The starting design is a 94-residue helical minibinder that sits against two loops, and the strands beside them, of a cystatin domain-containing protein from Pseudomonadota.

Target sequence: MSNNNIPGGWTAFNFDLTPEAQKVFKEAVNLVGATYTPIAFATQVVAGTNYSFLSKVQAVVPNAQLRVVKVHIHQPLQGQPHITQIIDIQP

Starting binder: SEEEIEEAVEQLAEQMVESLFKNGGDADLVMNEFFYHALKEVSSPKIRQDMLEFKKEFRNEIKENYDEKGLSRKEMKEFFKKKLREFYKKFFLQ

In silico complex, binder last:
Amino acid sequence: MSNNNIPGGWTAFNFDLTPEAQKVFKEAVNLVGATYTPIAFATQVVAGTNYSFLSKVQAVVPNAQLRVVKVHIHQPLQGQPHITQIIDIQP
Amino acid sequence: SEEEIEEAVEQLAEQMVESLFKNGGDADLVMNEFFYHALKEVSSPKIRQDMLEFKKEFRNEIKENYDEKGLSRKEMKEFFKKKLREFYKKFFLQ
């Protein structure tokens, strides 16, 4: 390890949602109008932790299609996690 | 079905009132989140524009009822249910 400026890498996606990842998702993802269900997650160590969740999403409207997105969440060292980006995943 | 719509209306109205009161009456937050998802379900430019107009009207009514009239949580929930039924009828029911 020769340079402390190198950002932490992303882990591989883990399909076994840990209790900590589930808690982070539940705390950060409270958007009105859709149901988000996490499928898998990856992390990146920064000042705190960045999460990338693979997630199902379905709008609360009739005949809504099930979509798949990545939800990026930052968990600071102190304070609550929050969504930083939602990235649509197309077939 | 009408049962599924009323379940959705109840669920959404509770989400909207919870968000509104938790966030100090931030109507923009509630409307931006709801319509971000709803607009994903519509491809017609005409329907999207109509939905954006509905969003503006809905937002203004939230501000009137919450800020000016000072409606209670229960009254705001009934207002949300009424507007959501209008929304579903206009955009998702024929």
């Amino acid at each position: 390890m020769s340079n402390n400026n190198i950002p932490g890498g992303w882990t591989a996606f883990n399909f076994d949602l840990t209790p900590e990842a589930q808690k982070v998702f539940k705390e950060a993802v409270n958007l009105v109008g859709a149901t988000y269900t996490p499928i898998a997650f990856a992390t990146q160590v920064v000042a705190g932790t960045n999460y990338s969740f693979l997630s199902k999403v379905q709008a609360v409207v009739p005949n809504a299609q099930l979509r798949v997105v990545k939800v990026h969440i930052h968990q600071p060292l102190q304070g609550q996690p929050h969504i930083t980006q939602i990235i649509d995943i197309q077939p | 079905s009408e049962e599924e719509i009323e379940e959705a209306v109840e669920q959404l109205a509770e989400q909207m009132v919870e968000s509104l009161f938790k966030n100090g009456g931030d109507a923009d937050l509630v409307m931006n989140e709801f319509f971000y998802h709803a607009l994903k379900e519509v491809s017609s430019p005409k329907i999207r524009q109509d939905m954006l107009e509905f969003k503006k009207e809905f937002r203004n009514e939230i501000k009137e009822n919450y800020d000016e009239k000072g409606l209670s949580r229960k009254e705001m929930k009934e207002f949300f249910k009424k507007k959501l039924r209008e929304f579903y009828k206009k955009f998702f029911l024929q």

Every structure and binding effect described here is computed, not measured.

The target's first loop, around Val32 and Gly33, lies between binder helices 1 and 2, where Gln15, Glu33, Phe34 and His37 hydrogen-bond to its backbone. The second loop presents a nonpolar stretch, target Val60, Val61 and Pro62, to helices 1, 2 and 4. Binder Lys40 adds a salt bridge with target Asp88. Each candidate carries mutations in the binder and is compared with the incumbent, the best design so far.

The first candidate combines E68K and Y88V. Glu68, on helix 3, has no lasting target contact, while Tyr88, on helix 4, rests on target Val61 and Pro62 and hydrogen-bonds to the Val60 backbone. The pair is predicted to improve binding and becomes the incumbent. Val88 touches only target Pro62, but binder Lys40 gains a backbone hydrogen bond to target Gln65, and binder Glu41 reaches target Ala59. The smaller side chain may let the loop settle against helix 2, though neither mutation is tested alone.

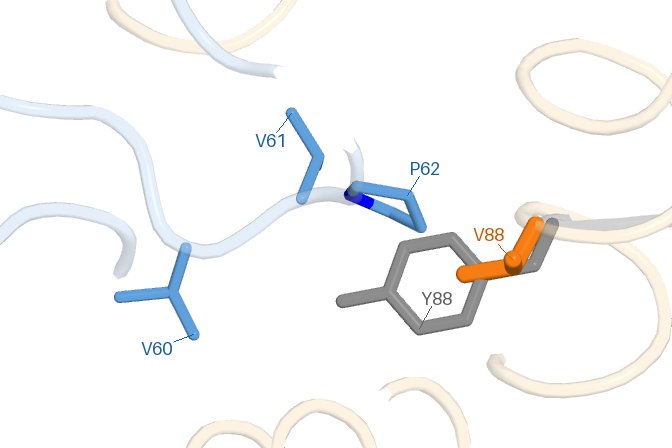
Y88V beside target Val60, Val61 and Pro62, with the old side chain gray, the new one orange and the target's residues blue. Only one of the repeated predictions is pictured each time, with dashes for its possible hydrogen bonds; a bond that most other predictions lack is treated as absent in the text.

Next come M16W and F34Y. Met16 leans on target Val32, and Phe34 bonds to that residue backbone to backbone. This candidate comes out far behind in the prediction, with no reliable placement on the target. Both side chains grow, so they may crowd the space that receives the first loop.

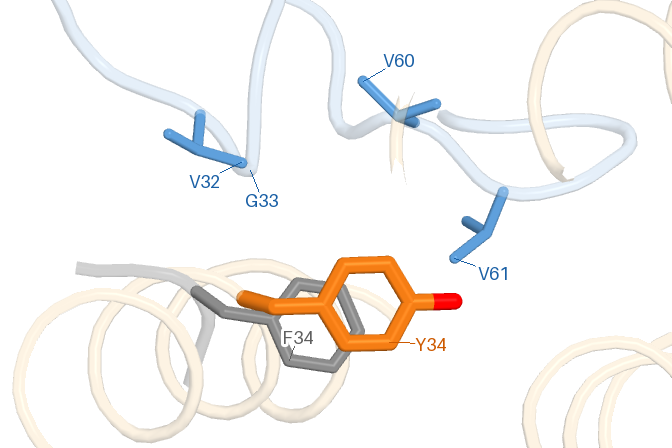
F34Y with target Val32, Gly33, Val60 and Val61.

I5Y, Q11I and V30Y change Gln11, which lies against target Val60, and Ile5 and Val30, which graze target Pro62 and Val32 respectively. The set is expected to hurt considerably. Ile11 now meets target Val32, Tyr30 meets target Leu31, and Tyr5 has no steady partner. Despite some new contacts along helix 2, binder Gln15 and His37 lose their hydrogen bonds to the first loop's backbone, suggesting a shift into a poorer fit.

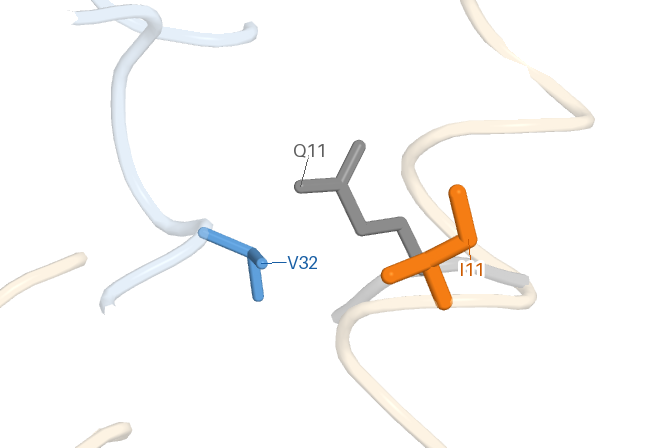
Q11I near target Val32, with the old binder laid onto the new pose.

I5A, L12V and F34L shrink three side chains. Ile5 skims target Pro62, Leu12 covers target Gly33 and Val60, and Phe34 holds the target Val32 backbone. In silico, the candidate underperforms badly. Val12 keeps only target Val60, Leu34 touches target Val32 without the hydrogen bond, and Lys40 loses its bond to target Gln65. Even a backbone bond may depend on side chains to hold the partners in position.

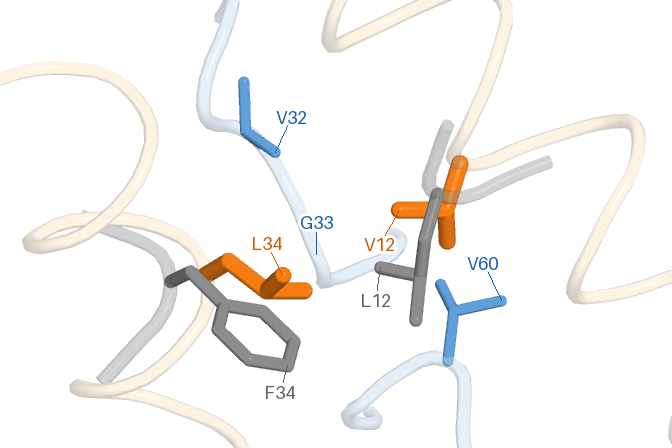
L12V and F34L with target Val32, Gly33 and Val60.

E41L and V88F both face the second loop. Glu41 contacts target Ala59 and Ala64 and hydrogen-bonds to the Gln65 backbone, while Val88 sits on target Pro62. Together they are predicted to impair binding. Both new side chains reach target Val61, but both hydrogen bonds to target Gln65 disappear, and binder Phe92 leaves target Pro62. Leucine's side chain cannot hydrogen-bond, and the added nonpolar contact apparently does not compensate.

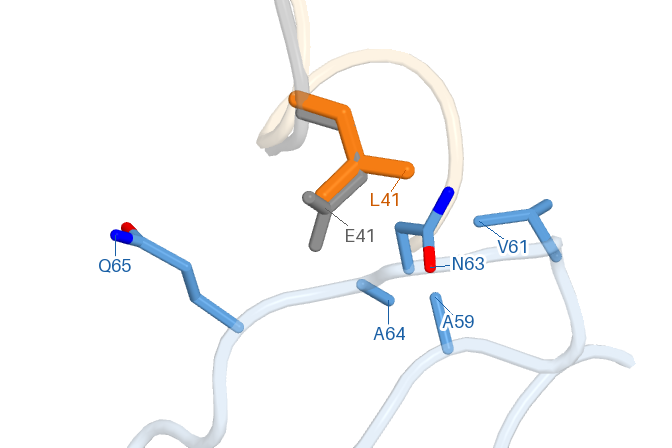
E41L among target Ala59, Val61, Ala64 and Gln65.

E33A, F34V and E41M all fall on helix 2. Glu33 lies against target Leu31 and Val32 and, like Phe34, bonds to the Val32 backbone; Glu41 bonds to target Gln65. The prediction puts this candidate far behind, and no trustworthy pose emerges. Removing a polar side chain at each loop may loosen both attachments at once.

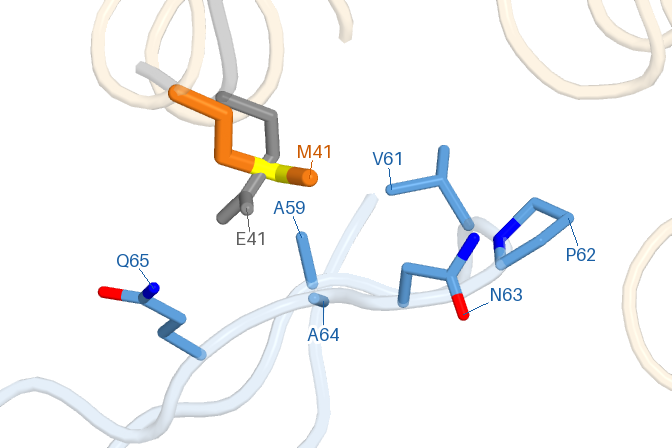
E41M beside target Ala59 and the loop from Val61 to Gln65.

H37L and K40E alter the middle of that helix. His37 nestles among target Leu31, Gly33, Ala34 and Tyr36, hydrogen-bonding to that tyrosine and the Val32 backbone. Lys40 lies along target Arg67 and pairs with target Asp88. The mutations are predicted to diminish binding sharply, leaving the binder's position uncertain. Leucine lacks histidine's polar ring, and glutamate could repel the aspartate; either might be responsible.

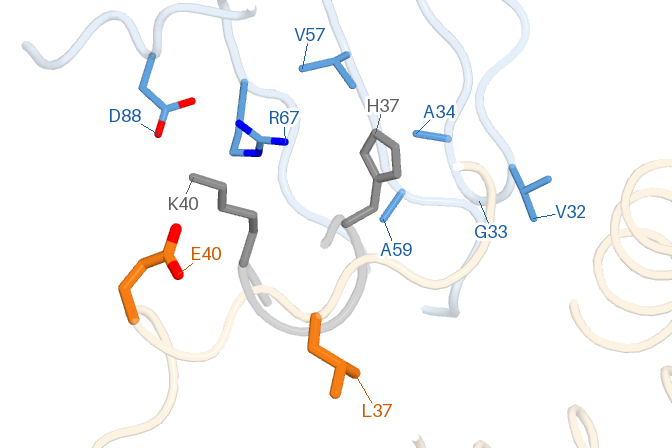
H37L and K40E laid onto the earlier pose, near target Val32, Ala34, Arg67 and Asp88.

E33V, Y36R and F92V span the site. Glu33 grips the first loop, the binder's own Tyr36 brushes target Tyr36, Ile86 and Asp88, and Phe92 covers target Val61 and Pro62. This combination is expected to hurt greatly. It has no dependable pose, so any pairing of the arginine with target Asp88 is speculation, while the valines plausibly give up a hydrogen bond and nonpolar coverage.

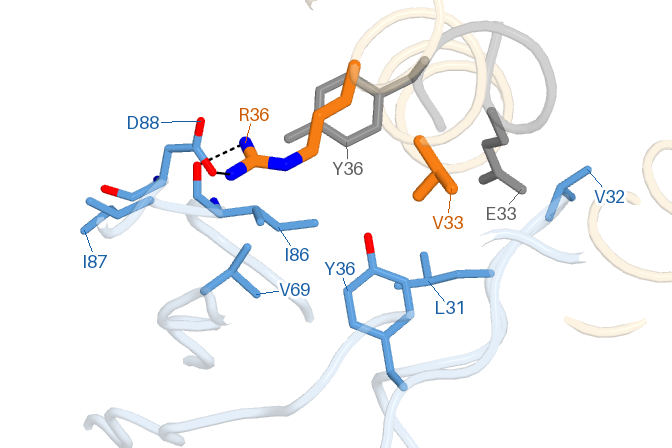
E33V and Y36R with target Leu31, Val32, Tyr36, Ile86 and Asp88.

Y36F, E41Q and F92L revisit binder Tyr36 at the interface's edge, along with Glu41 and Phe92, which contact the second loop. The candidate underperforms by a wide margin in silico and cannot be placed with confidence. Each substitution is chemically mild, and the contacts do not explain so large an effect.

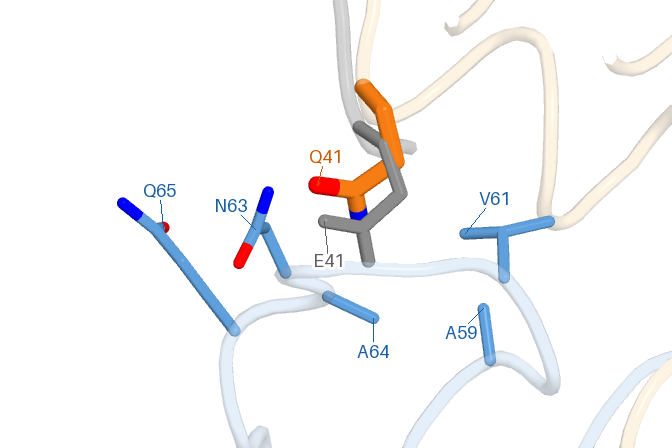
E41Q near target Ala59, Val61, Ala64 and Gln65.

In Q11V, Q15Y and K40W, the outgoing Gln11 touches target Val60, Gln15 bonds to the target Gly33 backbone, and Lys40 makes the salt bridge. The set is predicted to impair binding severely. No convincing arrangement results, perhaps because bulky rings replace two flexible side chains with specific polar partners.

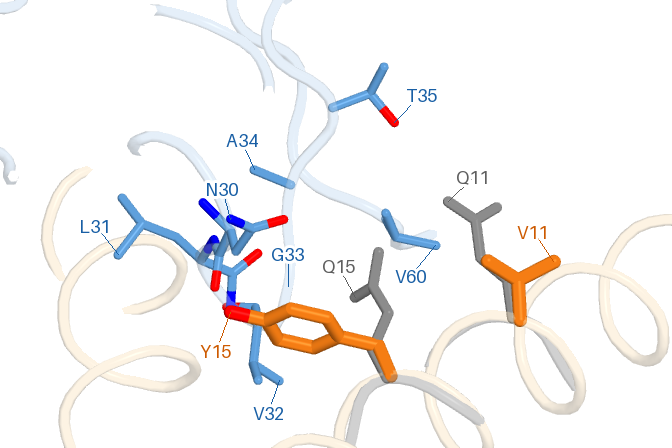
Q15Y and Q11V laid onto the earlier pose, beside target Asn30 through Thr35 and Val60.

H37K, E41Y and F92I replace the histidine at the first loop and two binder residues that hold the second. This candidate trails far behind in the prediction, with no settled binding mode. Lysine is polar, but probably cannot reproduce the flat shape and bonding geometry of histidine; the other mutations may contribute as much.

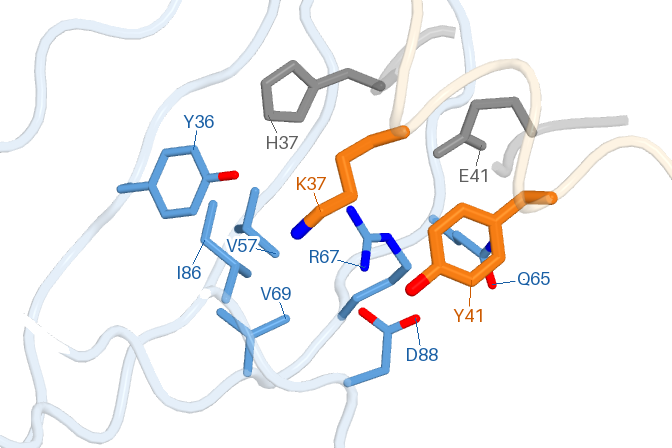
H37K and E41Y laid onto the earlier pose, with target Tyr36, Val57, Gln65 and Arg67.

Q15E and H37A change residues that bond to the backbone of target Gly33 and Val32 respectively. They are expected to hurt substantially, and the modelled complex is unreliable. Backbone carbonyls need hydrogen-bond donors, and neither a charged glutamate nor an alanine side chain offers one, which may leave the loop unsatisfied.

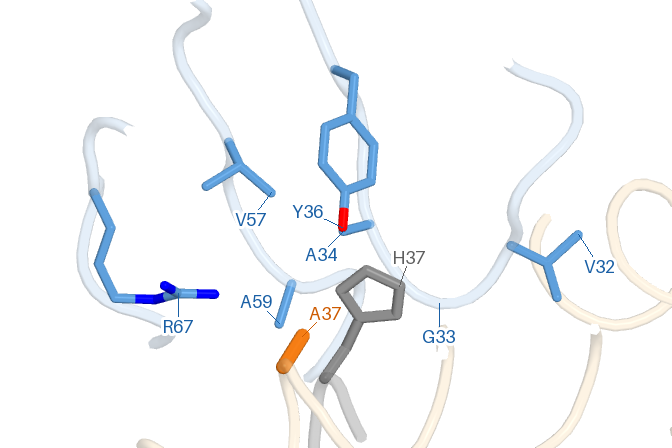
H37A with target Val32, Gly33, Ala34 and Tyr36.

Q11V, V30F and Y36H follow. Gln11 rests on target Val60, while binder Val30 and Tyr36 make only glancing contacts, at the first loop and around target Ile86. The prediction is for greatly diminished binding, without a clear pose. Phenylalanine might crowd the loop, since the earlier candidate with a ring at binder position 30 also fares poorly, but both replace Gln11 too.

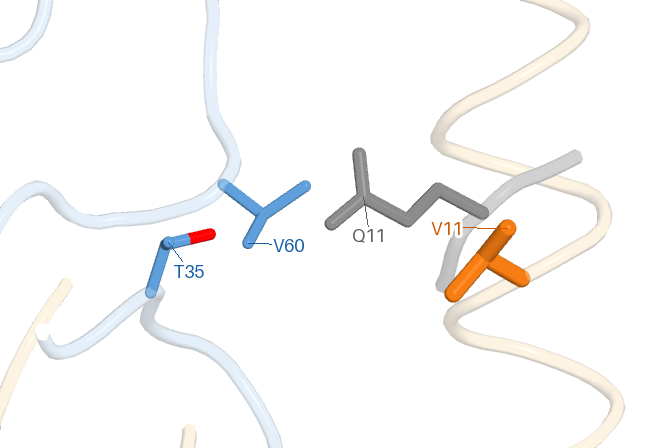
Q11V beside target Thr35 and Val60.

L12V, E33F and K40Y act on Leu12 at target Gly33 and Val60, Glu33 at target Leu31 and Val32, and Lys40 at target Arg67 and Asp88. The incumbent far outperforms this candidate in silico. Its placement is unresolved, but the aromatic replacements would presumably forfeit both a hydrogen bond to the loop and the salt bridge.

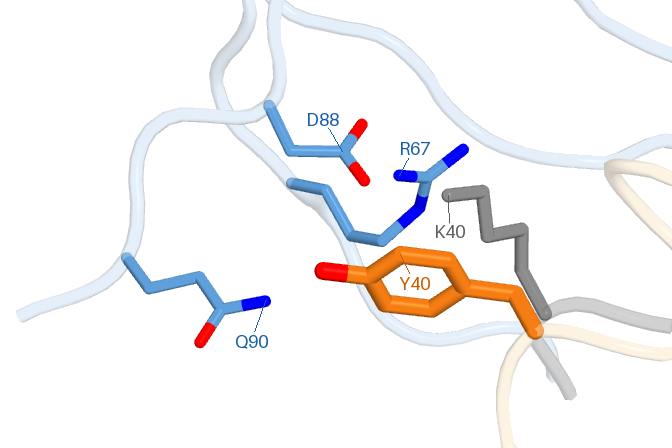
K40Y near target Arg67, Asp88 and Gln90.

A8L and V88L flank the second loop, where Ala8 just reaches target Val60 and Val88 touches target Pro62. Predicted binding is about unchanged, so the incumbent stays. Leu8 spreads over target Val60, Val61 and Pro62, and Leu88 moves to target Val61. This patch seems to accept more nonpolar bulk without rewarding it, unless the two effects cancel.

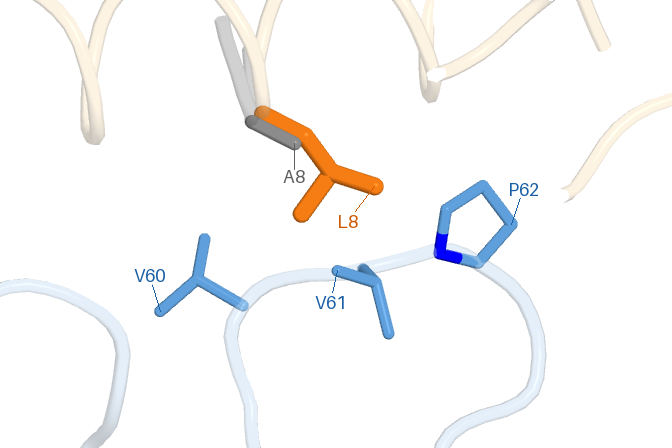
A8L with target Val60, Val61 and Pro62.

L12V and F34L return, now with E41K. Leu12 touches both loops, Phe34 bonds to target Val32, and Glu41 bonds to target Gln65. The trio is predicted to impair binding heavily and yields no credible pose. The first two mutations already belong to an unfavorable set, so the charge reversal cannot be singled out.

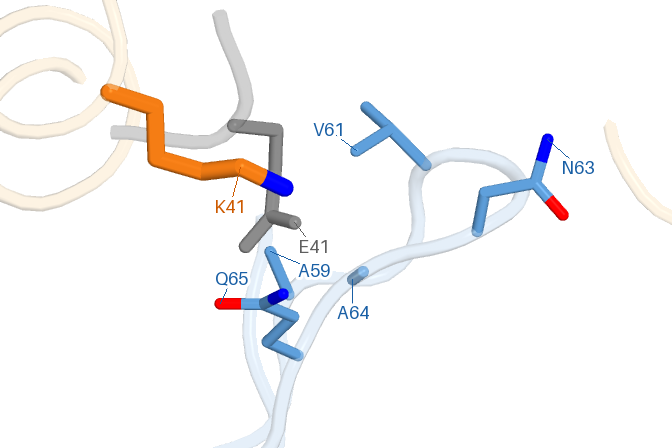
E41K among target Ala59, Val61, Ala64 and Gln65.

L12A, E33Q and K89E involve three helices. Leu12 contacts target Gly33 and Val60, Glu33 holds target Leu31 and Val32, and Lys89 has no steady target partner. The set is predicted to boost binding and becomes the incumbent. Gln33 keeps the glutamate's contacts, Ala12 retains only target Val60, and Glu89 stays off the interface. Binder Ala8 now presses on target Val60 and Val61, and binder Gln11 hydrogen-bonds to target Thr35. Alanine may let helix 1 settle closer, and glutamine's amide can donate to a backbone carbonyl, though the credit cannot be divided. Alanine also suits a helix better than branched valine, one possible difference from the L12V candidates.

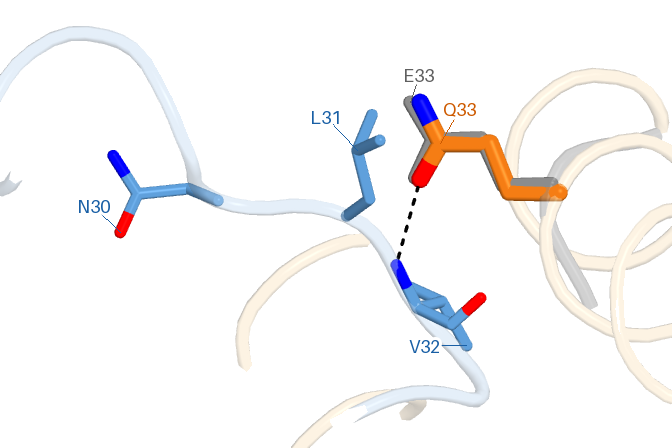
E33Q beside target Asn30, Leu31 and Val32.

That candidate is the best overall. It carries L12A, E33Q, E68K, Y88V and K89E, has a confidently modelled interface, and comes out far ahead of the starting design in the prediction.

Final binder: SEEEIEEAVEQAAEQMVESLFKNGGDADLVMNQFFYHALKEVSSPKIRQDMLEFKKEFRNEIKENYDKKGLSRKEMKEFFKKKLREFVEKFFLQ

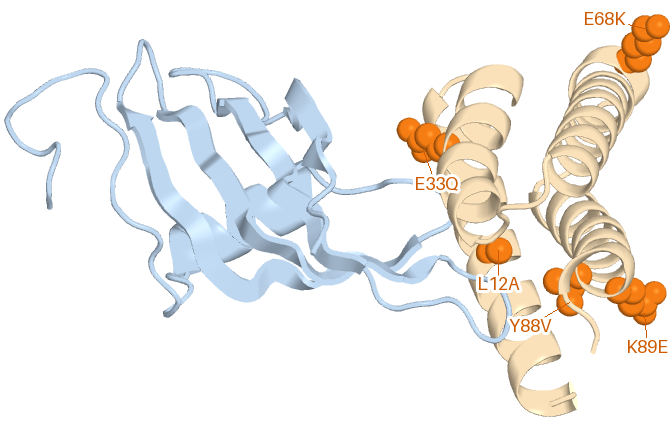
The whole final complex, target pale blue and binder pale orange, with side chains that differ from the start as orange spheres.

The predictions favor a binder that hydrogen-bonds to the target's backbone from Val32 to Ala34. On the binder, that means glutamine at 15, histidine at 37 and a polar side chain at 33, glutamine in the best design, with Phe34 supplying both a backbone bond and nonpolar contact. They also favor keeping binder Lys40 for target Asp88, Glu41 for the target Gln65 backbone, and Gln11 for target Thr35. Against target Val60, Val61 and Pro62, small nonpolar residues suffice: alanine at binder positions 8 and 12 and valine at 88, alongside the ring of Phe92.

The predictions disfavor combinations that strip out those polar partners or put larger rings at binder positions 16, 30 and 34, and extra bulk at 8 and 88 brings no computed gain. Because every candidate changes several residues, these preferences are firmer as a pattern than at any single position: keep the hydrogen bonds to both loops, and fit nonpolar side chains around them without crowding.